Client: A glutamate on a helix of the DUF86 domain-containing protein faces a lysine of my antibody Fv.

The target is: MSEVRSDRVLIEHILEAIDQVLHYTKGMDLRAFLDNRLVQDGVIRNFMVMGEATKRISSEVRSAYPNVEWKKIAGMRDKLVHDYLGIDKHAVWLTVERVLPDARKRLEEIKDQLD

The starting antibody is: VH: QVQLQQSDAELVKPGASVKISCKASGYTYKIDLTHWAKQKPEQGLEWIGYIIAHLGIIKYNEKFKGKATLTADKSSSTAYMQLNSLTSEDSAVYFCKRFGLPHWGQGTTLTVSS VL: DIQMTQSPASLSVSVGETVTITCRASENADYDLAWYQQKQGKSPQLLVYAASDLADGVPSRFSGSGSGTQYSLKINSLQSEDFGSYYCQHDDDGPLTFGGGTRLEIK

This is the structural model for those sequences.
Amino acid sequence: MSEVRSDRVLIEHILEAIDQVLHYTKGMDLRAFLDNRLVQDGVIRNFMVMGEATKRISSEVRSAYPNVEWKKIAGMRDKLVHDYLGIDKHAVWLTVERVLPDARKRLEEIKDQLD
Amino acid sequence: QVQLQQSDAELVKPGASVKISCKASGYTYKIDLTHWAKQKPEQGLEWIGYIIAHLGIIKYNEKFKGKATLTADKSSSTAYMQLNSLTSEDSAVYFCKRFGLPHWGQGTTLTVSS
Amino acid sequence: DIQMTQSPASLSVSVGETVTITCRASENADYDLAWYQQKQGKSPQLLVYAASDLADGVPSRFSGSGSGTQYSLKINSLQSEDFGSYYCQHDDDGPLTFGGGTRLEIK
Repeated sequence: MSEVRSDRVLIEHILEAIDQVLHYTKGMDLRAFLDNRLVQDGVIRNFMVMGEATKRISSEVRSAYPNVEWKKIAGMRDKLVHDYLGIDKHAVWLTVERVLPDARKRLEEIKDQLD
Repeated sequence: QVQLQQSDAELVKPGASVKISCKASGYTYKIDLTHWAKQKPEQGLEWIGYIIAHLGIIKYNEKFKGKATLTADKSSSTAYMQLNSLTSEDSAVYFCKRFGLPHWGQGTTLTVSS
Repeated sequence: DIQMTQSPASLSVSVGETVTITCRASENADYDLAWYQQKQGKSPQLLVYAASDLADGVPSRFSGSGSGTQYSLKINSLQSEDFGSYYCQHDDDGPLTFGGGTRLEIK
């Protein structure tokens, strides 16, 4: 029983959260996203899940995959929580569009290598 | 039981090069990250760099760029560090550490004497 | 760029006493801090990872604590086998930084 096994479970949770976001936004563009508060809320909730789980991943795994932007993923929750003037929905959408697909690919690779 | 086995102590002349090995017997992880560190007599540990063989990534402490070269051989589960242009300042014990193992290797003592 | 300042540099104590070693990071280390024990002539051995988690086989008289920029290793009821050197280490998602070390001597 090692930290590596716990890291695998955390990565699974992150991947599930990403998959939910990609499911919620399927077929959308930015304009559709900005007009859909239910989807916005679902995406933001999953960003918080991703951020929390990422902060718990061991430094050993994070060090072995420097091609993952760990601090950006971990910081998603903190940015959303600290922006009391409101959430920048354009920045949220850009993260869905530009960050999550690559992050998903990298995290799948890590999960497979932790088997 | 997985063990790190580093190559034997070296005694060399200034200006020479040496290549230190770090072999993991019984290592089963697909993840292959090796750190290297230097410890001069009665001094602390100093990070040299890492090699991530499964991704082909190498990163050096800036102080050791040009001094150290990190490589790995997947078929033998062995990581290597070459030290070039040796001076007395390079006399130290050198340690490796591999992903998933709680211990650094046993150390390789390098003595550079004139 | 994170620097680790470890104190004290050396300490002479008797068996049975409680020892605390501190490590200060120049920036938030975010719990990515490990403690190692090194006996003379031997390699560093992991004691604590993630600031407070004991490595397998480490006696419960060892404990780690701290957050942010301040971390401590505590040894309760010191045993004769506990003398040696102790190092903190920060892992900044790859690059490692070590504290300067603490030599623990039995008086």

Consultant: Every structure and verdict here comes from prediction rather than measurement. Numbering is sequential along each chain, not by an antibody scheme; your glutamate is target E60.

Client: Heavy-chain Y29 rests on target V4, and heavy-chain R98 grazes E60. Could Y29R with R98F weaken the interaction?

Consultant: Yes, it is predicted to weaken it greatly. No reliable binding pose emerges, so contacts cannot say which edit is responsible.

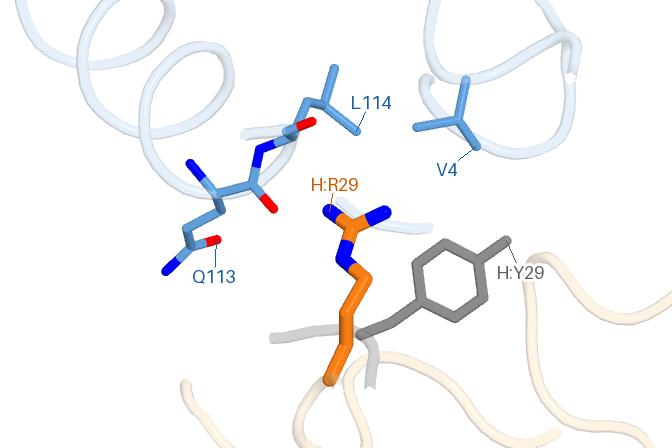
Heavy-chain Y29R is overlaid on the earlier pose near target V4, Q113 and L114, with the old side chain gray, the new orange and the target blue. Only one of the repeated predictions is pictured each time, with dashes for its possible hydrogen bonds; some don't hold up in repeat predictions, and the text doesn't count them.

Client: Heavy-chain L55 lies against target Y65. What verdict would you give L55F plus heavy-chain Y29N, at the V4 contact?

Consultant: Unfavourable; predicted binding drops sharply, and the pose is uncertain. Both mutants remove the tyrosine covering V4, so its ring may matter, though neither isolates it.

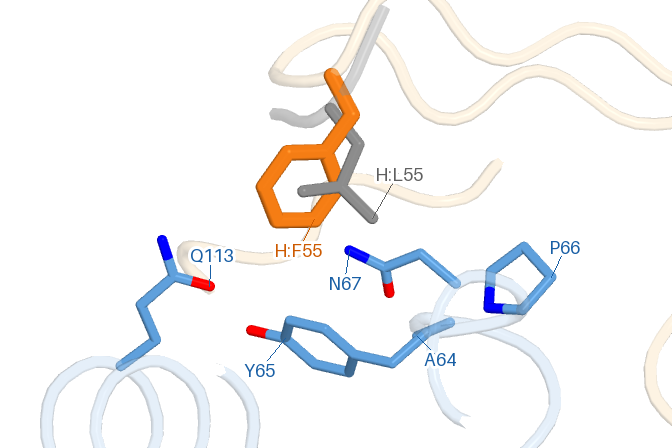
Heavy-chain L55F is overlaid on the earlier pose near target A64, Y65 and P66.

Client: Heavy-chain L33 touches target S63 and A64; heavy-chain H54 touches Y65 and hydrogen-bonds to A64's backbone. Describe L33M with H54N.

Consultant: Decline, predicted to be steep. No dependable pose remains; perhaps changing both neighbours of target A64 spoils the fit.

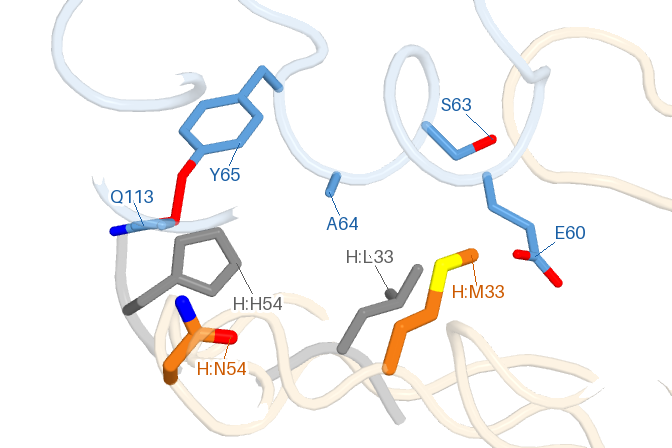
Heavy-chain L33M and H54N appear near target S63, A64 and Y65.

Client: Light-chain G94 hydrogen-bonds through its backbone to target S63. Would G94H hurt, together with heavy-chain H54W beside target Y65?

Consultant: Yes, it's predicted to hurt badly. The antibody has no clear placement, and either larger side chain might crowd the site.

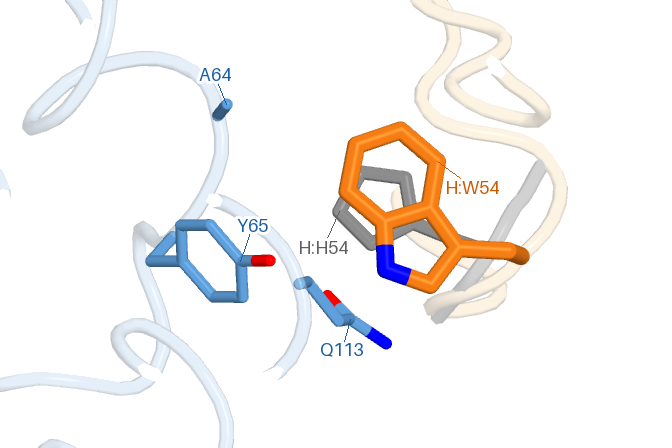
Heavy-chain H54W is overlaid on the earlier pose near target A64, Y65 and Q113.

Client: Heavy-chain F99, in CDR-H3, contacts target V4, E60, V61 and A64. Is F99N with heavy-chain H54W stronger or weaker than the start?

Consultant: Much weaker, by prediction, with no settled pose. Asparagine would cover those valines poorly, but the tryptophan could also be responsible.

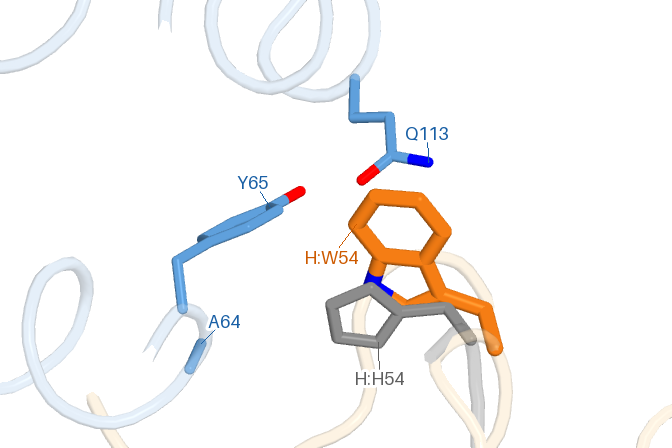
Heavy-chain H54W is superimposed on the earlier pose beside target A64, Y65 and Q113.

Client: Heavy-chain I52 touches target A64 and P66, while heavy-chain L101 skims E60. Could I52V with L101V weaken the interaction?

Consultant: Unlikely; it is expected to strengthen it, making this the best design so far. Heavy-chain V52 keeps P66, and V101 still skims E60. Heavy-chain Y50 and H54 gain packing against target P66 and A64, although some contacts with S63, Q113 and L114 go. Smaller side chains may let their neighbours settle closer.

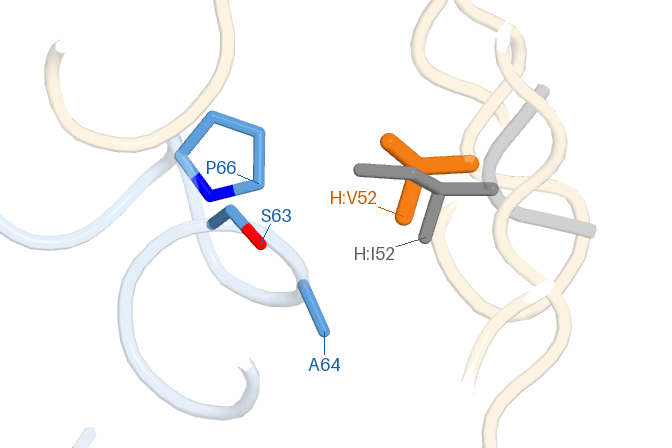
Heavy-chain I52V appears with target S63, A64 and P66.

Client: In that design, heavy-chain H35 has no lasting contact, and heavy-chain F99 touches target E60, V61 and A64. What is your verdict on H35R with F99Y?

Consultant: Favourable; predicted binding rises greatly, and both edits carry forward. The pose shifts. The arginine hydrogen-bonds to target S59 and S63, while the tyrosine contacts E3, V4, E60, V61 and L114 and hydrogen-bonds to D7. Arginine's reach and tyrosine's hydroxyl plausibly add polar partners while preserving aromatic packing, though their shares cannot be separated.

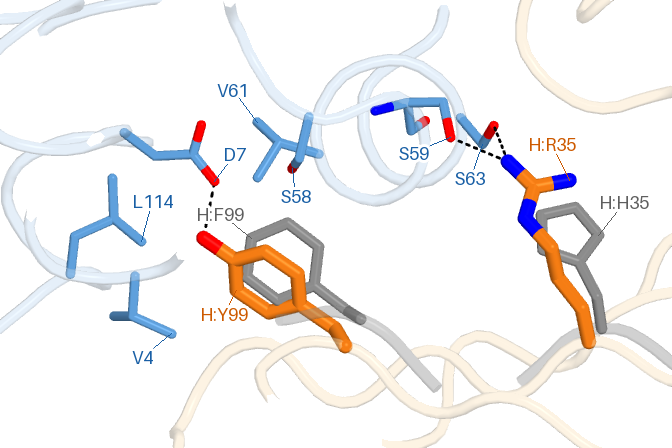
Heavy-chain F99Y and H35R appear near target D7, S59 and S63, with the old binder overlaid on the new pose.

Client: Heavy-chain K97 forms a salt bridge with target E60, and light-chain G94 bonds to S63. A verdict on K97M with G94S?

Consultant: Decline, and a large one is expected. Neither new residue holds a contact, and heavy-chain R35 loses its bond to target S63. Methionine cannot replace lysine's charge, a plausible cause, although the serine may contribute.

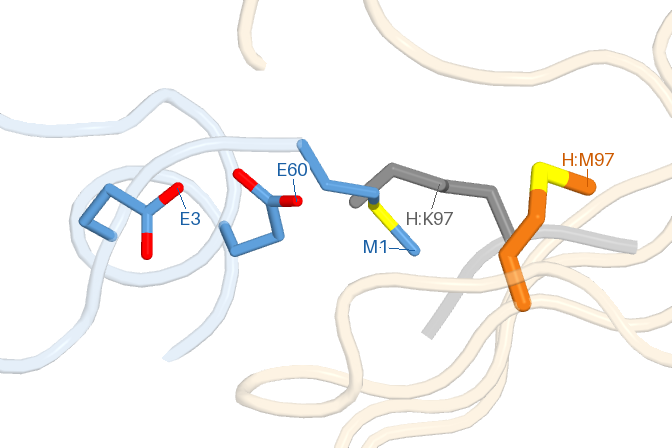
Heavy-chain K97M appears with target M1, E3 and E60.

Client: Heavy-chain L33 now touches target E60, S63 and A64; light-chain Y31 touches K55, R62 and A74. Would L33M with Y31M hurt?

Consultant: Yes, it's predicted to hurt. The heavy-chain methionine keeps only E60, and the light-chain one merely brushes K55. These flexible side chains seem to cover the surface less well than a branch and a ring.

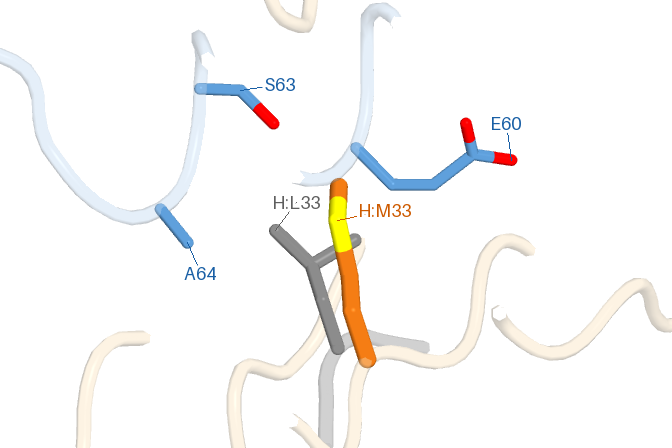
Heavy-chain L33M appears with target E60, S63 and A64.

Client: Heavy-chain K97 pairs with target E60, and heavy-chain R98 has no lasting contact. Is K97E with R98M stronger or weaker than the best design so far?

Consultant: Much weaker, by prediction, with no trustworthy pose. The new glutamate probably repels target E60. Both mutants that remove this lysine fare badly, suggesting its positive charge matters, though neither isolates it.

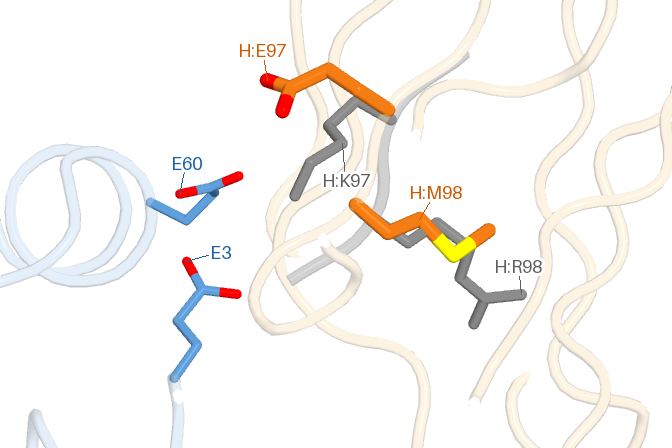
Heavy-chain K97E and R98M are overlaid on the earlier pose near target E3 and E60.

Client: Light-chain D53 forms a salt bridge with target R56, and light-chain D91 hydrogen-bonds to S59. Could D53N with D91N weaken the interaction?

Consultant: Unlikely; it is predicted to strengthen it, so this becomes the best design so far. Light-chain N53 hydrogen-bonds to target R56, light-chain N91 rests against S59, and light-chain G94 loses its bond to target S63. Those contacts don't explain the gain; reducing charge on acidic loops might help.

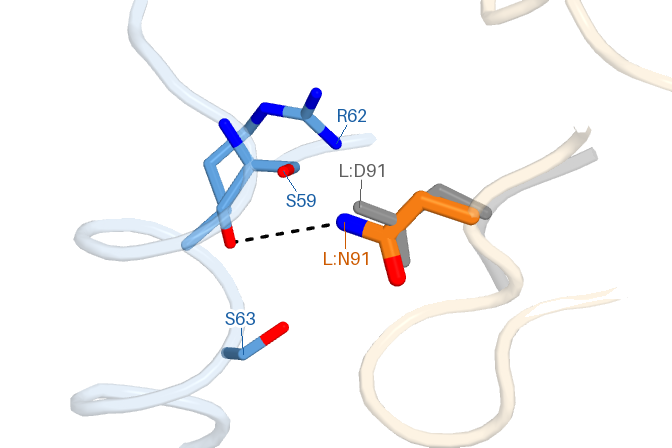
Light-chain D91N appears with target S59, R62 and S63.

Client: Heavy-chain K30 touches target Q113, and light-chain D93 grazes K71. Your verdict on K30I with D93W?

Consultant: Unfavourable; predicted binding goes down. Isoleucine keeps Q113, and tryptophan spreads over target R62, W70, K71 and A74. But light-chain Y31 loses A74 and light-chain N53 loses its R56 bond, so the bulk may unsettle existing contacts.

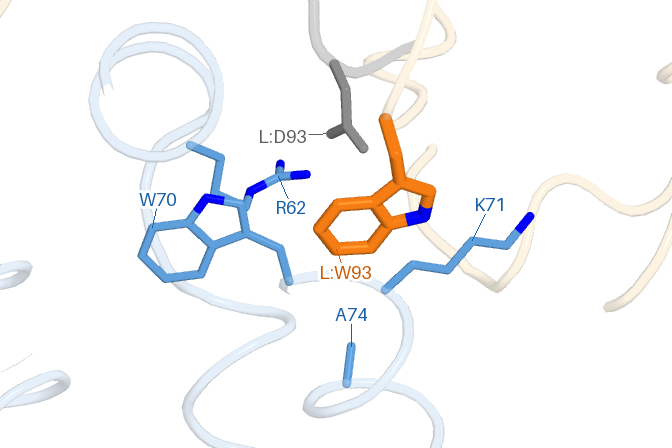
Light-chain D93W appears with target R62, W70, K71 and A74.

Client: Light-chain D32 forms a salt bridge with target R62, and light-chain D56 brushes M1. A verdict on D32E with D56M?

Consultant: Decline, as modelled. The bridge survives and methionine settles against M1, yet the same A74 and R56 contacts disappear. The longer acid might nudge the light chain aside.

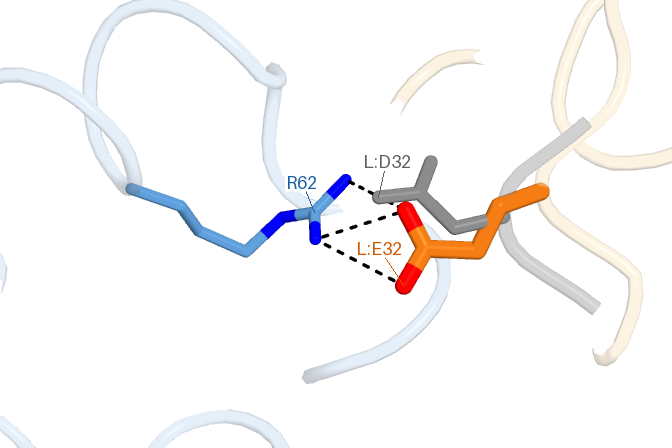
Light-chain D32E appears with target R62.

Client: Heavy-chain Y99 bonds to target D7 and covers V4, V61 and L114; light-chain Y31 touches K55 and A74. Would Y99P with Y31G hurt?

Consultant: Yes, it's predicted to hurt severely. No convincing pose remains. Losing both rings probably strips away packing, and both replacements can alter loop shape.

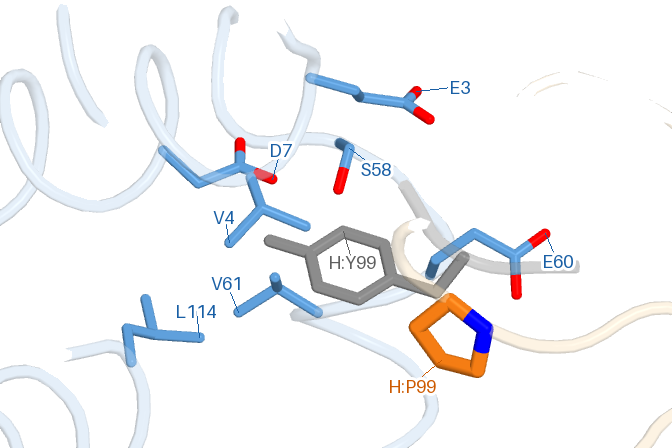
Heavy-chain Y99P appears with target V4, D7, E60, V61 and L114.

Client: Heavy-chain I31 touches target Y65, Q113 and L114; heavy-chain L33 touches E60, S63 and A64. Is I31V with L33Y stronger or weaker?

Consultant: Far weaker, by prediction. Valine loses Q113 and tyrosine loses A64. Heavy-chain K97 switches from target E60 to E3, and hydrogen bonds to S63 and Y65 vanish. The tyrosine may be too large here, though the valine could contribute.

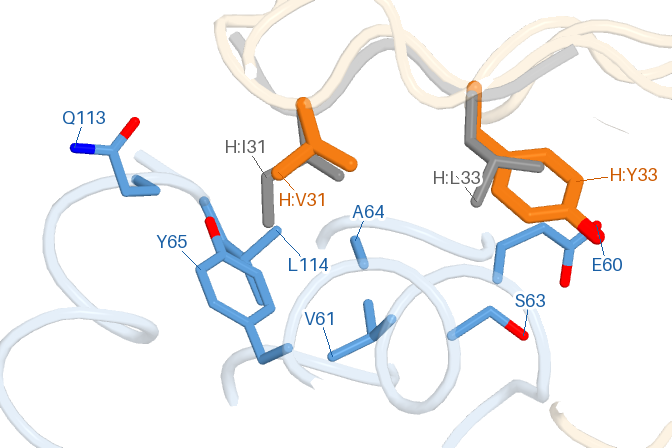
Heavy-chain I31V and L33Y appear with target E60, A64, Y65 and Q113.

Client: Heavy-chain L55 lies against target Y65, and heavy-chain V101 skims E3. Could L55I with V101R weaken the interaction?

Consultant: Yes, it is expected to weaken it greatly. With the pose unresolved, altered branching beside Y65 and crowding by arginine are only guesses.

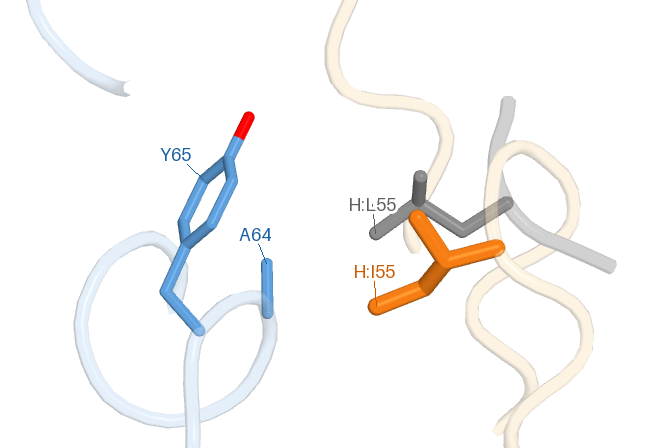
Heavy-chain L55I appears with target A64 and Y65.

Client: Which design comes out best?

Consultant: The one with heavy-chain H35R, I52V, F99Y and L101V and light-chain D53N and D91N, predicted to bind far better than the start: VH: QVQLQQSDAELVKPGASVKISCKASGYTYKIDLTRWAKQKPEQGLEWIGYIVAHLGIIKYNEKFKGKATLTADKSSSTAYMQLNSLTSEDSAVYFCKRYGVPHWGQGTTLTVSS VL: DIQMTQSPASLSVSVGETVTITCRASENADYDLAWYQQKQGKSPQLLVYAASNLADGVPSRFSGSGSGTQYSLKINSLQSEDFGSYYCQHNDDGPLTFGGGTRLEIK

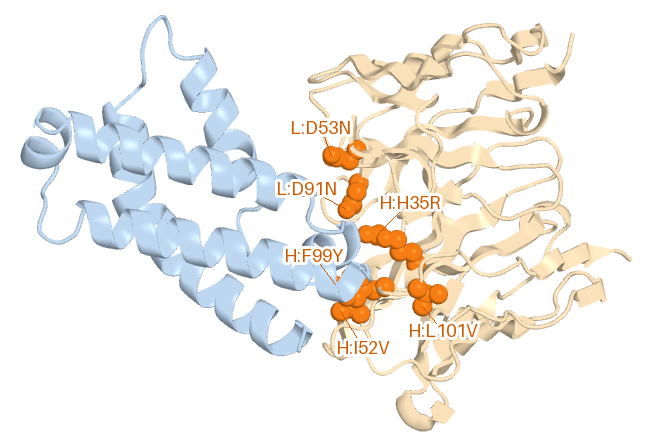
The final complex shows the target pale blue, the binder pale orange and the changed side chains as orange spheres.

Client: What does this target want from a binder?

Consultant: The predictions favour positive heavy-chain K97 and R35 around target E60, and heavy-chain Y99 covering V4, V61 and L114 while bonding to D7. Along target S63 to Y65, they favour aliphatic heavy-chain I31, L33, V52 and L55, with H54 as a polar partner. On the light chain, they favour aromatic Y31, asparagines at 53 and 91, and acidic D30, D32 and D92 facing target R62 and K71. With the caution that every edit comes paired, they disfavour removing the charge opposite E60, stripping contact rings, or adding bulk at heavy-chain 33 and 54 or light-chain 93.